The target is a helix-turn-helix conjugative transposon-like domain-containing protein from Paenibacillus, possibly just one domain of it. The site lies mostly on helices, where hydrophobic and charged side chains mix, and extends into an adjoining loop.

Target sequence: MEKKVPQISLSEDEFIELLLLARQNNKEATLRLIQHFEDDILYLSKFINMPSEDAVQSIKLELLQLIKHGSYGCITSD

The binder starts as this 114-residue nanobody: QVQLVESGGGLVQAEGSLRLSCLVSGDTSGALFIGWYRQAPGKQREFVARISIFGRAYYADSVRGRFTISKDNSKKTLYLQMGSLQPEDTAVYYCRLFSYGSYWGQGTQVTVSS

A model of the two together, with the target as the first chain:
């Protein structure tokens, strides 16, 4: 079984709501967004030259920065 | 400021294919998403597909498996490859870029005849 978090648990409206709540420092919304992006975070962590737990934390901090302050661009280069 | 221009719509027979394009101009360095929405006559605009800040594609259930979203950053263009089209896919298709506000294109009409 490869399913960790149901993809259908977030409608488009719910996703937008979570972004707005997370910007207002809502902890539950923030955790839900990290969970939503968990597979992306884990994938990207493999390309950072540091211990895996540190890489994951670094990407989570970047995601939080994007949510709170507007994006500066993707963590991966475009 | 950002501008979005859709193209590629038209009339197509059921089971046919179309590829929509959305040309993006202006400063996109802050985008969290870019995606496609559609609005059929008399209905509310609905989500079709998006690409998130990590490059992952998300699809509405009604189009998963038939539509493919992609982008070409060098051309600043978002694509929607639509296959196995059905009359219920008839709608105006809109490109949307989301940052701390939404930018919408003017839309492109897709009409699927039986």
């Amino acid at each position: 079984m490869e399913k960790k978090v149901p993809q259908i648990s977030l409608s488009e409206d719910e996703f937008i709501e979570l972004l707005l709540l997370a910007r207002q420092n809502n902890k539950e919304a923030t955790l839900r967004l990290i969970q939503h992006f968990e597979d992306d975070i884990l994938y990207l962590s493999k390309f950072i030259n540091m211990p895996s737990e540190d890489a994951v934390q670094s990407i989570k901090l970047e995601l939080l920065q994007l949510i709170k302050h507007g994006s500066y661009g993707c963590i991966t280069s475009d | 400021q950002v501008q979005l221009v859709e193209s590629g719509g038209g009339l197509v027979q059921a089971e046919g294919s179309l590829r929509l394009s959305c040309l993006v101009s202006g400063d996109t360095s802050g985008a969290l998403f870019i995606g496609w929405y559609r609005q059929a006559p008399g209905k509310q605009r609905e989500f079709v597909a998006r690409i998130s800040i990590f490059g992952r594609a998300y699809y509405a259930d009604s189009v998963r498996g038939r539509f493919t979203i992609s982008k070409d950053n060098s051309k600043k263009t978002l694509y929607l490859q639509m296959g196995s089209l059905q009359p219920e896919d008839t709608a105006v298709y809109y490109c949307r870029l989301f940052s701390y506000g939404s930018y919408w294109g003017q839309g492109t009409q897709v009409t699927v005849s039986s």

Residues are numbered sequentially along each chain, not by an antibody scheme. All structures and outcomes here are computed predictions, and none has been checked by experiment. Each mutant is built on and compared with the working design, the best so far. At first that is the starting nanobody, which has no reliable placement on the target.

What does p.Ser29Asp/p.Leu32Tyr/p.Phe54Asn do in CDR1 and CDR2? The modelled interface deteriorates, and the starting sequence stays. Neither version is placed reliably, so contacts cannot explain the loss, and no single mutation can be blamed.

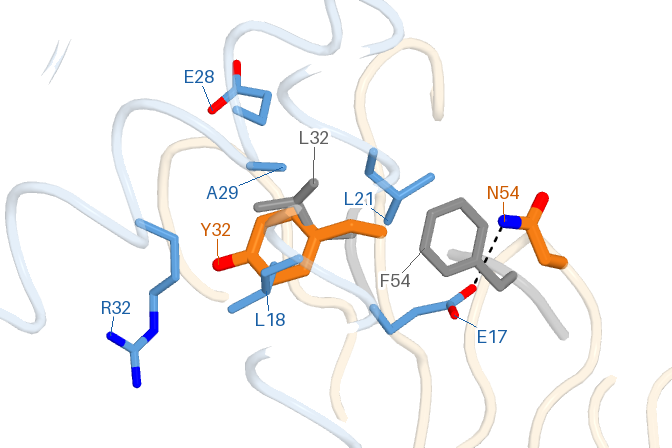
With the old binder laid onto the new pose, p.Leu32Tyr/p.Phe54Asn appears near target Leu18, Leu21 and Glu28 (old side chains gray, new ones orange, target residues blue). Only one of the repeated predictions is pictured each time, with dashes for its possible hydrogen bonds; a bond that most other predictions lack is treated as absent in the text.

How does p.Ser52Glu/p.Phe98Trp fare in CDR2 and CDR3? It brings a predicted gain and becomes the working design. The nanobody now takes a definite position, with its Trp98 against target Ile16, Leu19, Leu20 and Arg23, a largely aliphatic surface suited to a broad indole ring. Binder Glu52 meets target Phe15, His36 and Phe37 and hydrogen-bonds to the histidine, although it lies near the like charge of target Asp40. Either mutation, or both, could be responsible.

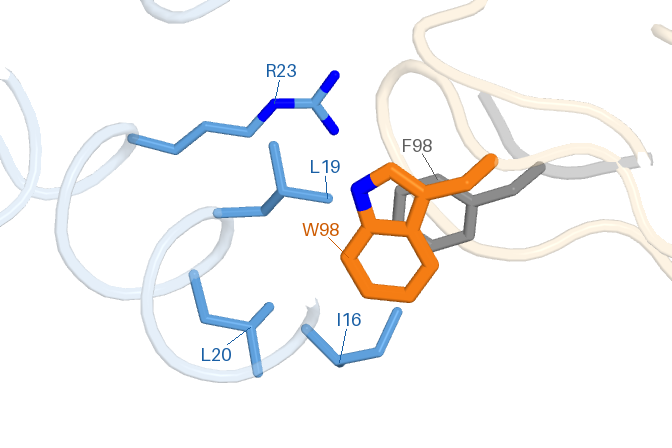
The p.Phe98Trp mutation is shown with target Ile16, Leu19, Leu20 and Arg23.

What if two aromatic residues become small and polar, through p.Phe54Ser/p.Tyr100Thr? The predicted loss is large. Binder Phe54 lies among target Phe37, Asp40, Leu44, Ile59, Leu63 and Ile75, while Tyr100 in CDR3 rests on target His69 and Gly70 and hydrogen-bonds through its backbone to target Arg23. The mutant has no dependable placement. Uncovering the hydrophobic patch beneath Phe54 is a plausible cause, but the two effects cannot be separated.

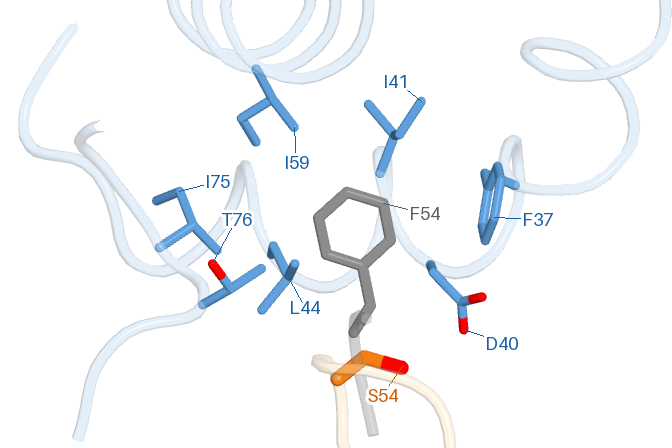
Laid onto the earlier pose, p.Phe54Ser appears among target Phe37, Asp40, Leu44 and Ile59.

What follows from p.Arg50Tyr in CDR2? The modelled interface deteriorates sharply. Binder Arg50 forms a salt bridge with target Glu12 and leans on target Phe15. Tyrosine could offer packing but no positive charge, and the pose becomes uncertain, suggesting that the charge pair helps locate the nanobody.

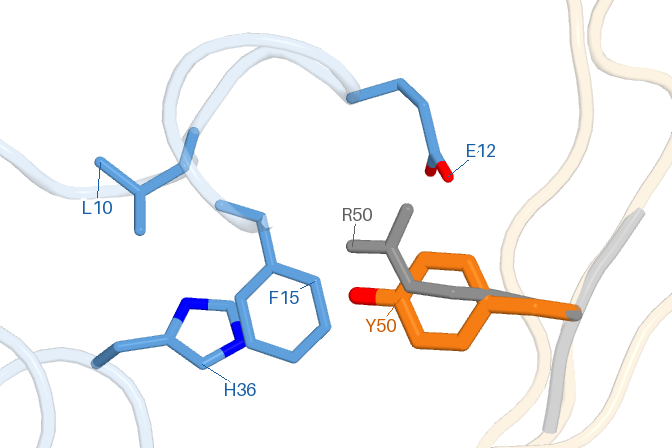
Target Glu12, Phe15 and His36 accompany p.Arg50Tyr, overlaid on the earlier pose.

How does CDR1 respond to p.Leu32Ser? The result is a predicted loss. Binder Leu32 spans target Leu19 and Leu66, whereas the serine mutant cannot be placed with confidence. Serine is probably too short and polar to link those hydrophobic side chains.

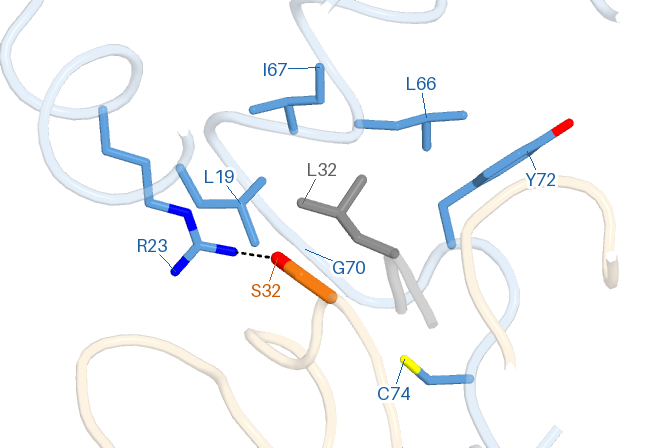
The p.Leu32Ser mutation is drawn with target Leu19, Leu66 and Ile67.

And what of its neighbour, with p.Phe33Pro? This gives a large predicted loss. Binder Phe33 covers target Phe15, Ile16 and Leu19, and the mutant finds no settled position. Proline both removes the aromatic surface and constrains the backbone, so lost packing or an altered loop could explain the result.

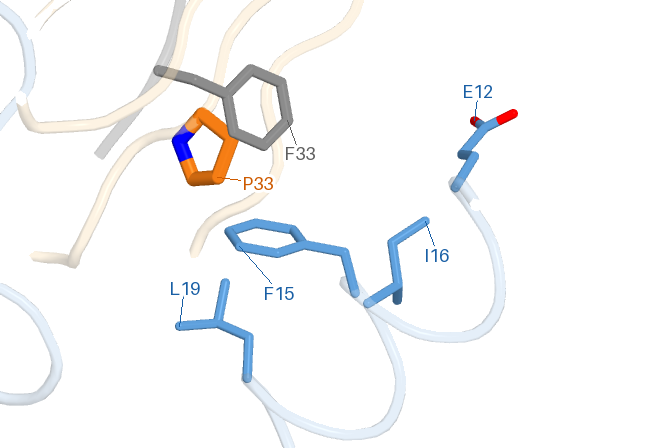
Target Phe15, Ile16 and Leu19 are shown around p.Phe33Pro.

What happens when CDR2 takes p.Arg50Gly/p.Phe54Trp/p.Arg56Asn? The modelled interface deteriorates greatly. Binder Arg50 and Arg56 form salt bridges with target Glu12 and Asp40, respectively. The mutant removes both positive charges while enlarging the ring at the hydrophobic patch, and its placement is doubtful. Tryptophan's own effect remains unknown.

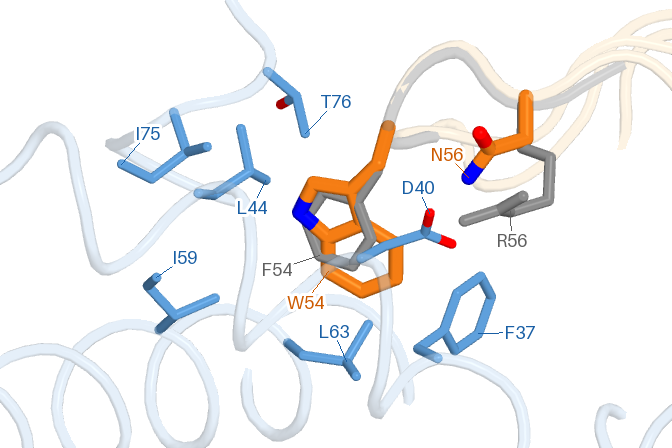
On the earlier pose, p.Phe54Trp/p.Arg56Asn is shown with target Phe37, Asp40 and Leu44.

What comes of trimming one carbon from CDR2 with p.Ile53Val? The modelled interface improves, and valine is carried forward. Binder Ile53 touches target Phe37, Leu66 and Tyr72, whereas Val53 keeps only Leu66. The contacts do not explain the gain, though a smaller side chain may let neighbouring residues settle more comfortably.

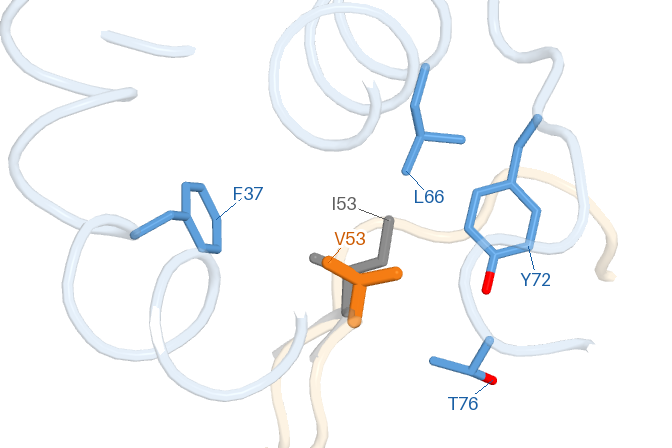
The p.Ile53Val mutation appears beside target Phe37, Leu66 and Tyr72.

How does p.Val53Arg/p.Arg96Lys compare with this new working design? It produces a large predicted loss. Binder Arg53 keeps the contact with target Leu66 and adds a salt bridge to target Glu62. In CDR3, however, Arg96's salt bridge to target Glu12 disappears, with Lys96 only grazing Glu12 and Ile16. The loss may reflect that broken pair, crowding at position 53, or both, so a new salt bridge is no guarantee of progress.

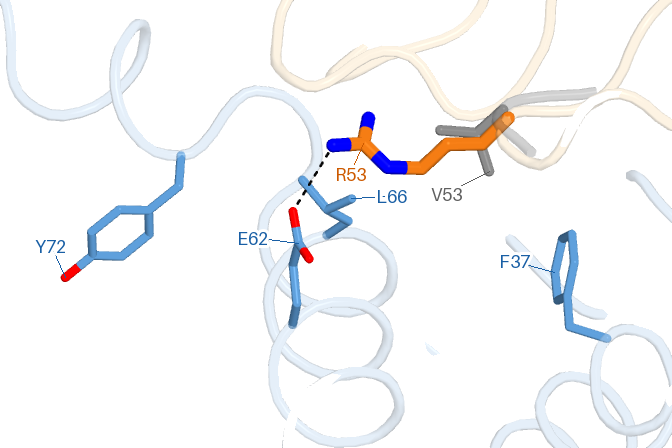
Target Glu62, Leu66 and Tyr72 are drawn with p.Val53Arg.

What does a bulkier CDR3 residue, p.Ser99Trp, change? The modelled interface is essentially unchanged, so serine stays. Binder Ser99 hydrogen-bonds through its backbone to target Arg23, while Trp99 merely brushes target Ser71. The large ring apparently finds little surface to bury.

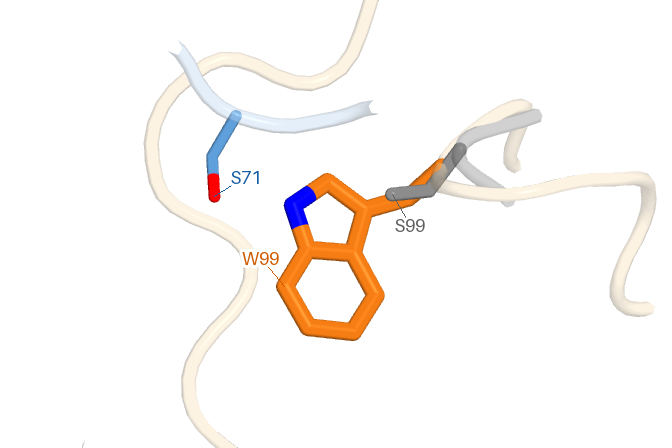
The p.Ser99Trp mutation is shown near target Ser71.

What about adding a negative charge to CDR3 with p.Ser102Asp? A predicted gain follows, and Asp102 joins the working design. Neither serine nor aspartate makes a persistent target contact here. Elsewhere, binder Leu32 picks up target Phe37, which hints at an indirect effect without establishing a cause.

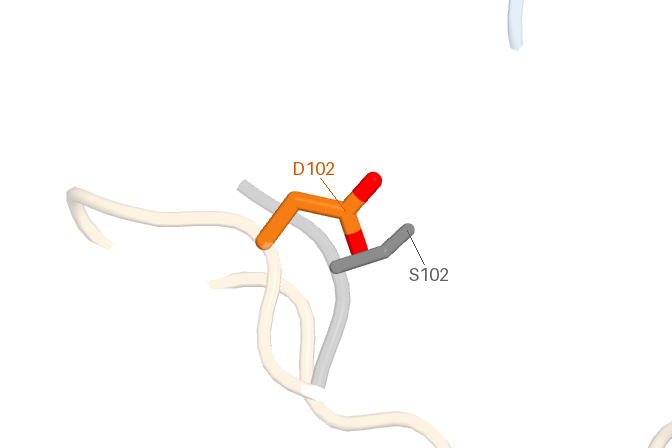
The p.Ser102Asp mutation is shown with no target residue close enough to draw.

How do larger CDR1 side chains fare in p.Leu32Tyr/p.Phe33Trp? The modelled interface deteriorates severely. Binder Leu32 now nestles against target Leu19, Phe37 and Ile67, and Phe33 still covers target Phe15, Ile16 and Leu19. The mutant lacks a trustworthy pose, perhaps because one or both replacements overfill a close fit.

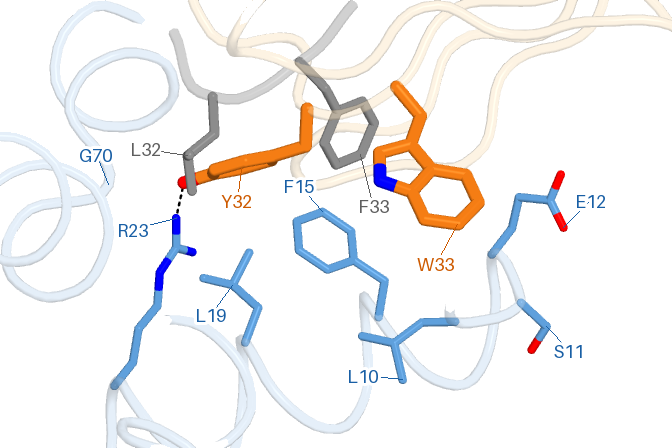
Target Phe15, Leu19 and Arg23 appear with p.Leu32Tyr/p.Phe33Trp.

What results from p.Gly30Glu/p.Arg50Met/p.Arg56Leu across CDR1 and CDR2? There is a large predicted loss. Binder Gly30, which only skims target Leu66, acquires an acidic side chain, while neutral residues replace the arginines paired with target Glu12 and Asp40. No clear placement emerges. This fits a need for the salt bridges, although Glu30 may also contribute.

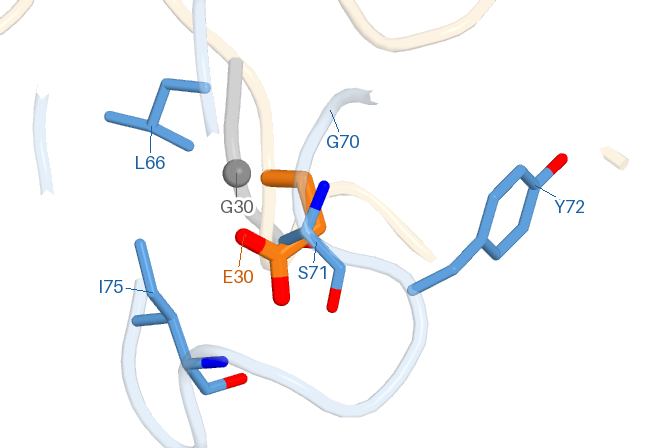
Overlaid on the earlier pose, p.Gly30Glu appears near target Leu66, Gly70 and Ser71.

Where does p.Tyr58Glu in CDR2 lead? It leads to a predicted loss. Binder Tyr58 rests against target His36, which Glu58 hardly reaches. Binder Arg56 gains hydrogen bonds to that histidine and its backbone, and target Phe37 trades its contact with binder Leu32 for one with Val53. These rearrangements apparently do not make up for the missing ring, and another acid may be unwelcome near target Asp40.

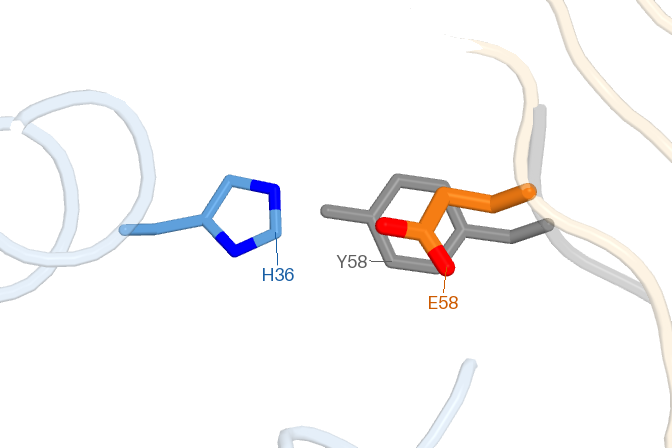
The p.Tyr58Glu mutation is drawn beside target His36.

What does a positive charge do in CDR2 with p.Phe54Arg? The modelled interface deteriorates steeply. Binder Phe54 contacts target Phe37, Asp40, Leu44, Ile59 and Leu63. Arginine could in principle pair with Asp40, yet the mutant's position is unresolved. The mostly hydrophobic surroundings probably favor a ring over a buried charge.

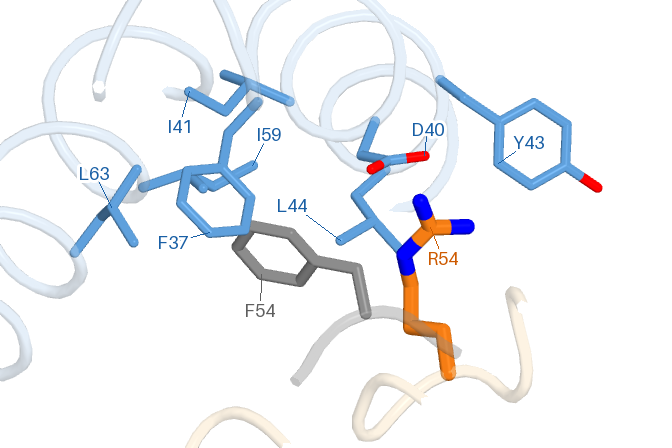
Set on the earlier pose, p.Phe54Arg is shown among target Phe37, Asp40, Leu44 and Leu63.

How does p.Thr28Val/p.Ser29Gly/p.Phe54Tyr turn out in CDR1 and CDR2? The modelled interface improves, and all three mutations are kept. Binder Tyr54 retains the ring's contacts with target Phe37, Asp40, Leu44 and Leu63, though not Ile59. Binder positions 28 and 29, previously without lasting contacts, now lightly touch target Gly70. That glycine also gains a backbone-to-backbone hydrogen bond with binder Gly30 and packing from binder Tyr100. A more flexible CDR1 may approach the target loop more closely, but no mutation can be credited alone.

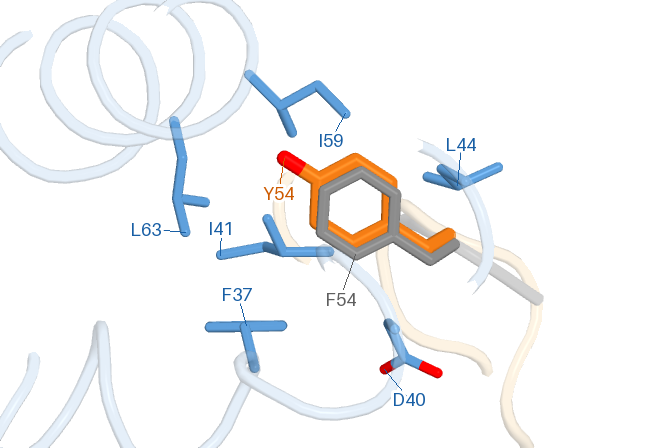
The p.Phe54Tyr mutation appears with target Phe37, Asp40, Leu44 and Leu63.

This mutant is the best design overall, with a confidently modelled interface and a large predicted gain over the start. It carries p.Thr28Val/p.Ser29Gly/p.Ser52Glu/p.Ile53Val/p.Phe54Tyr/p.Phe98Trp/p.Ser102Asp.

Its sequence is: QVQLVESGGGLVQAEGSLRLSCLVSGDVGGALFIGWYRQAPGKQREFVARIEVYGRAYYADSVRGRFTISKDNSKKTLYLQMGSLQPEDTAVYYCRLWSYGDYWGQGTQVTVSS

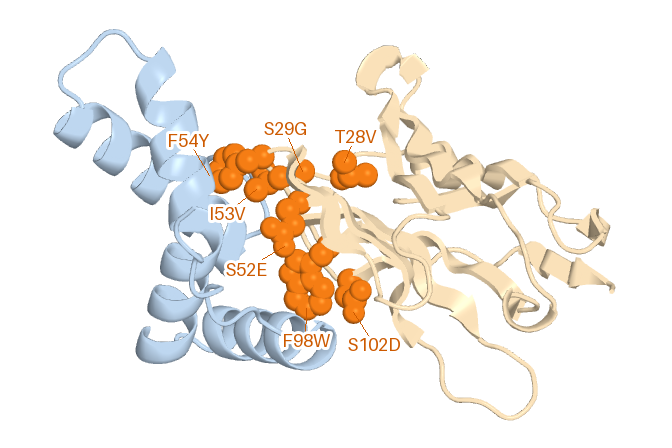
The whole final complex shows the target in pale blue and the binder in pale orange, with side chains that differ from the start as orange spheres.

The predictions favor a binder that covers the target's hydrophobic helical surfaces with well-fitted side chains. That means leucine at 32 and phenylalanine at 33 around target Leu19, a compact valine at 53 on target Leu66, and phenylalanine or tyrosine at 54 against target Phe37, Leu44 and Leu63. Binder Trp98, beside target Leu19 and Leu20, and Glu52, bonded to target His36, are favored as a pair.

Around this core, the models favor binder Arg50 and Arg56 opposite target Glu12 and Asp40, Tyr58 on target His36, and backbone hydrogen bonds from CDR3 to target Arg23 and from CDR1 to target Gly70. Framework residues Tyr37 and Phe47 also meet target Glu12, and binder Asp102 helps without a lasting contact. The predictions argue against serine at 32, proline at 33, arginine at 54, glutamate at 58 and giving up Arg50. On the weaker evidence of combined mutations, they also discourage enlarging 32 and 33 together, stripping the rings from 54 and 100, and pairing Arg53 with Lys96.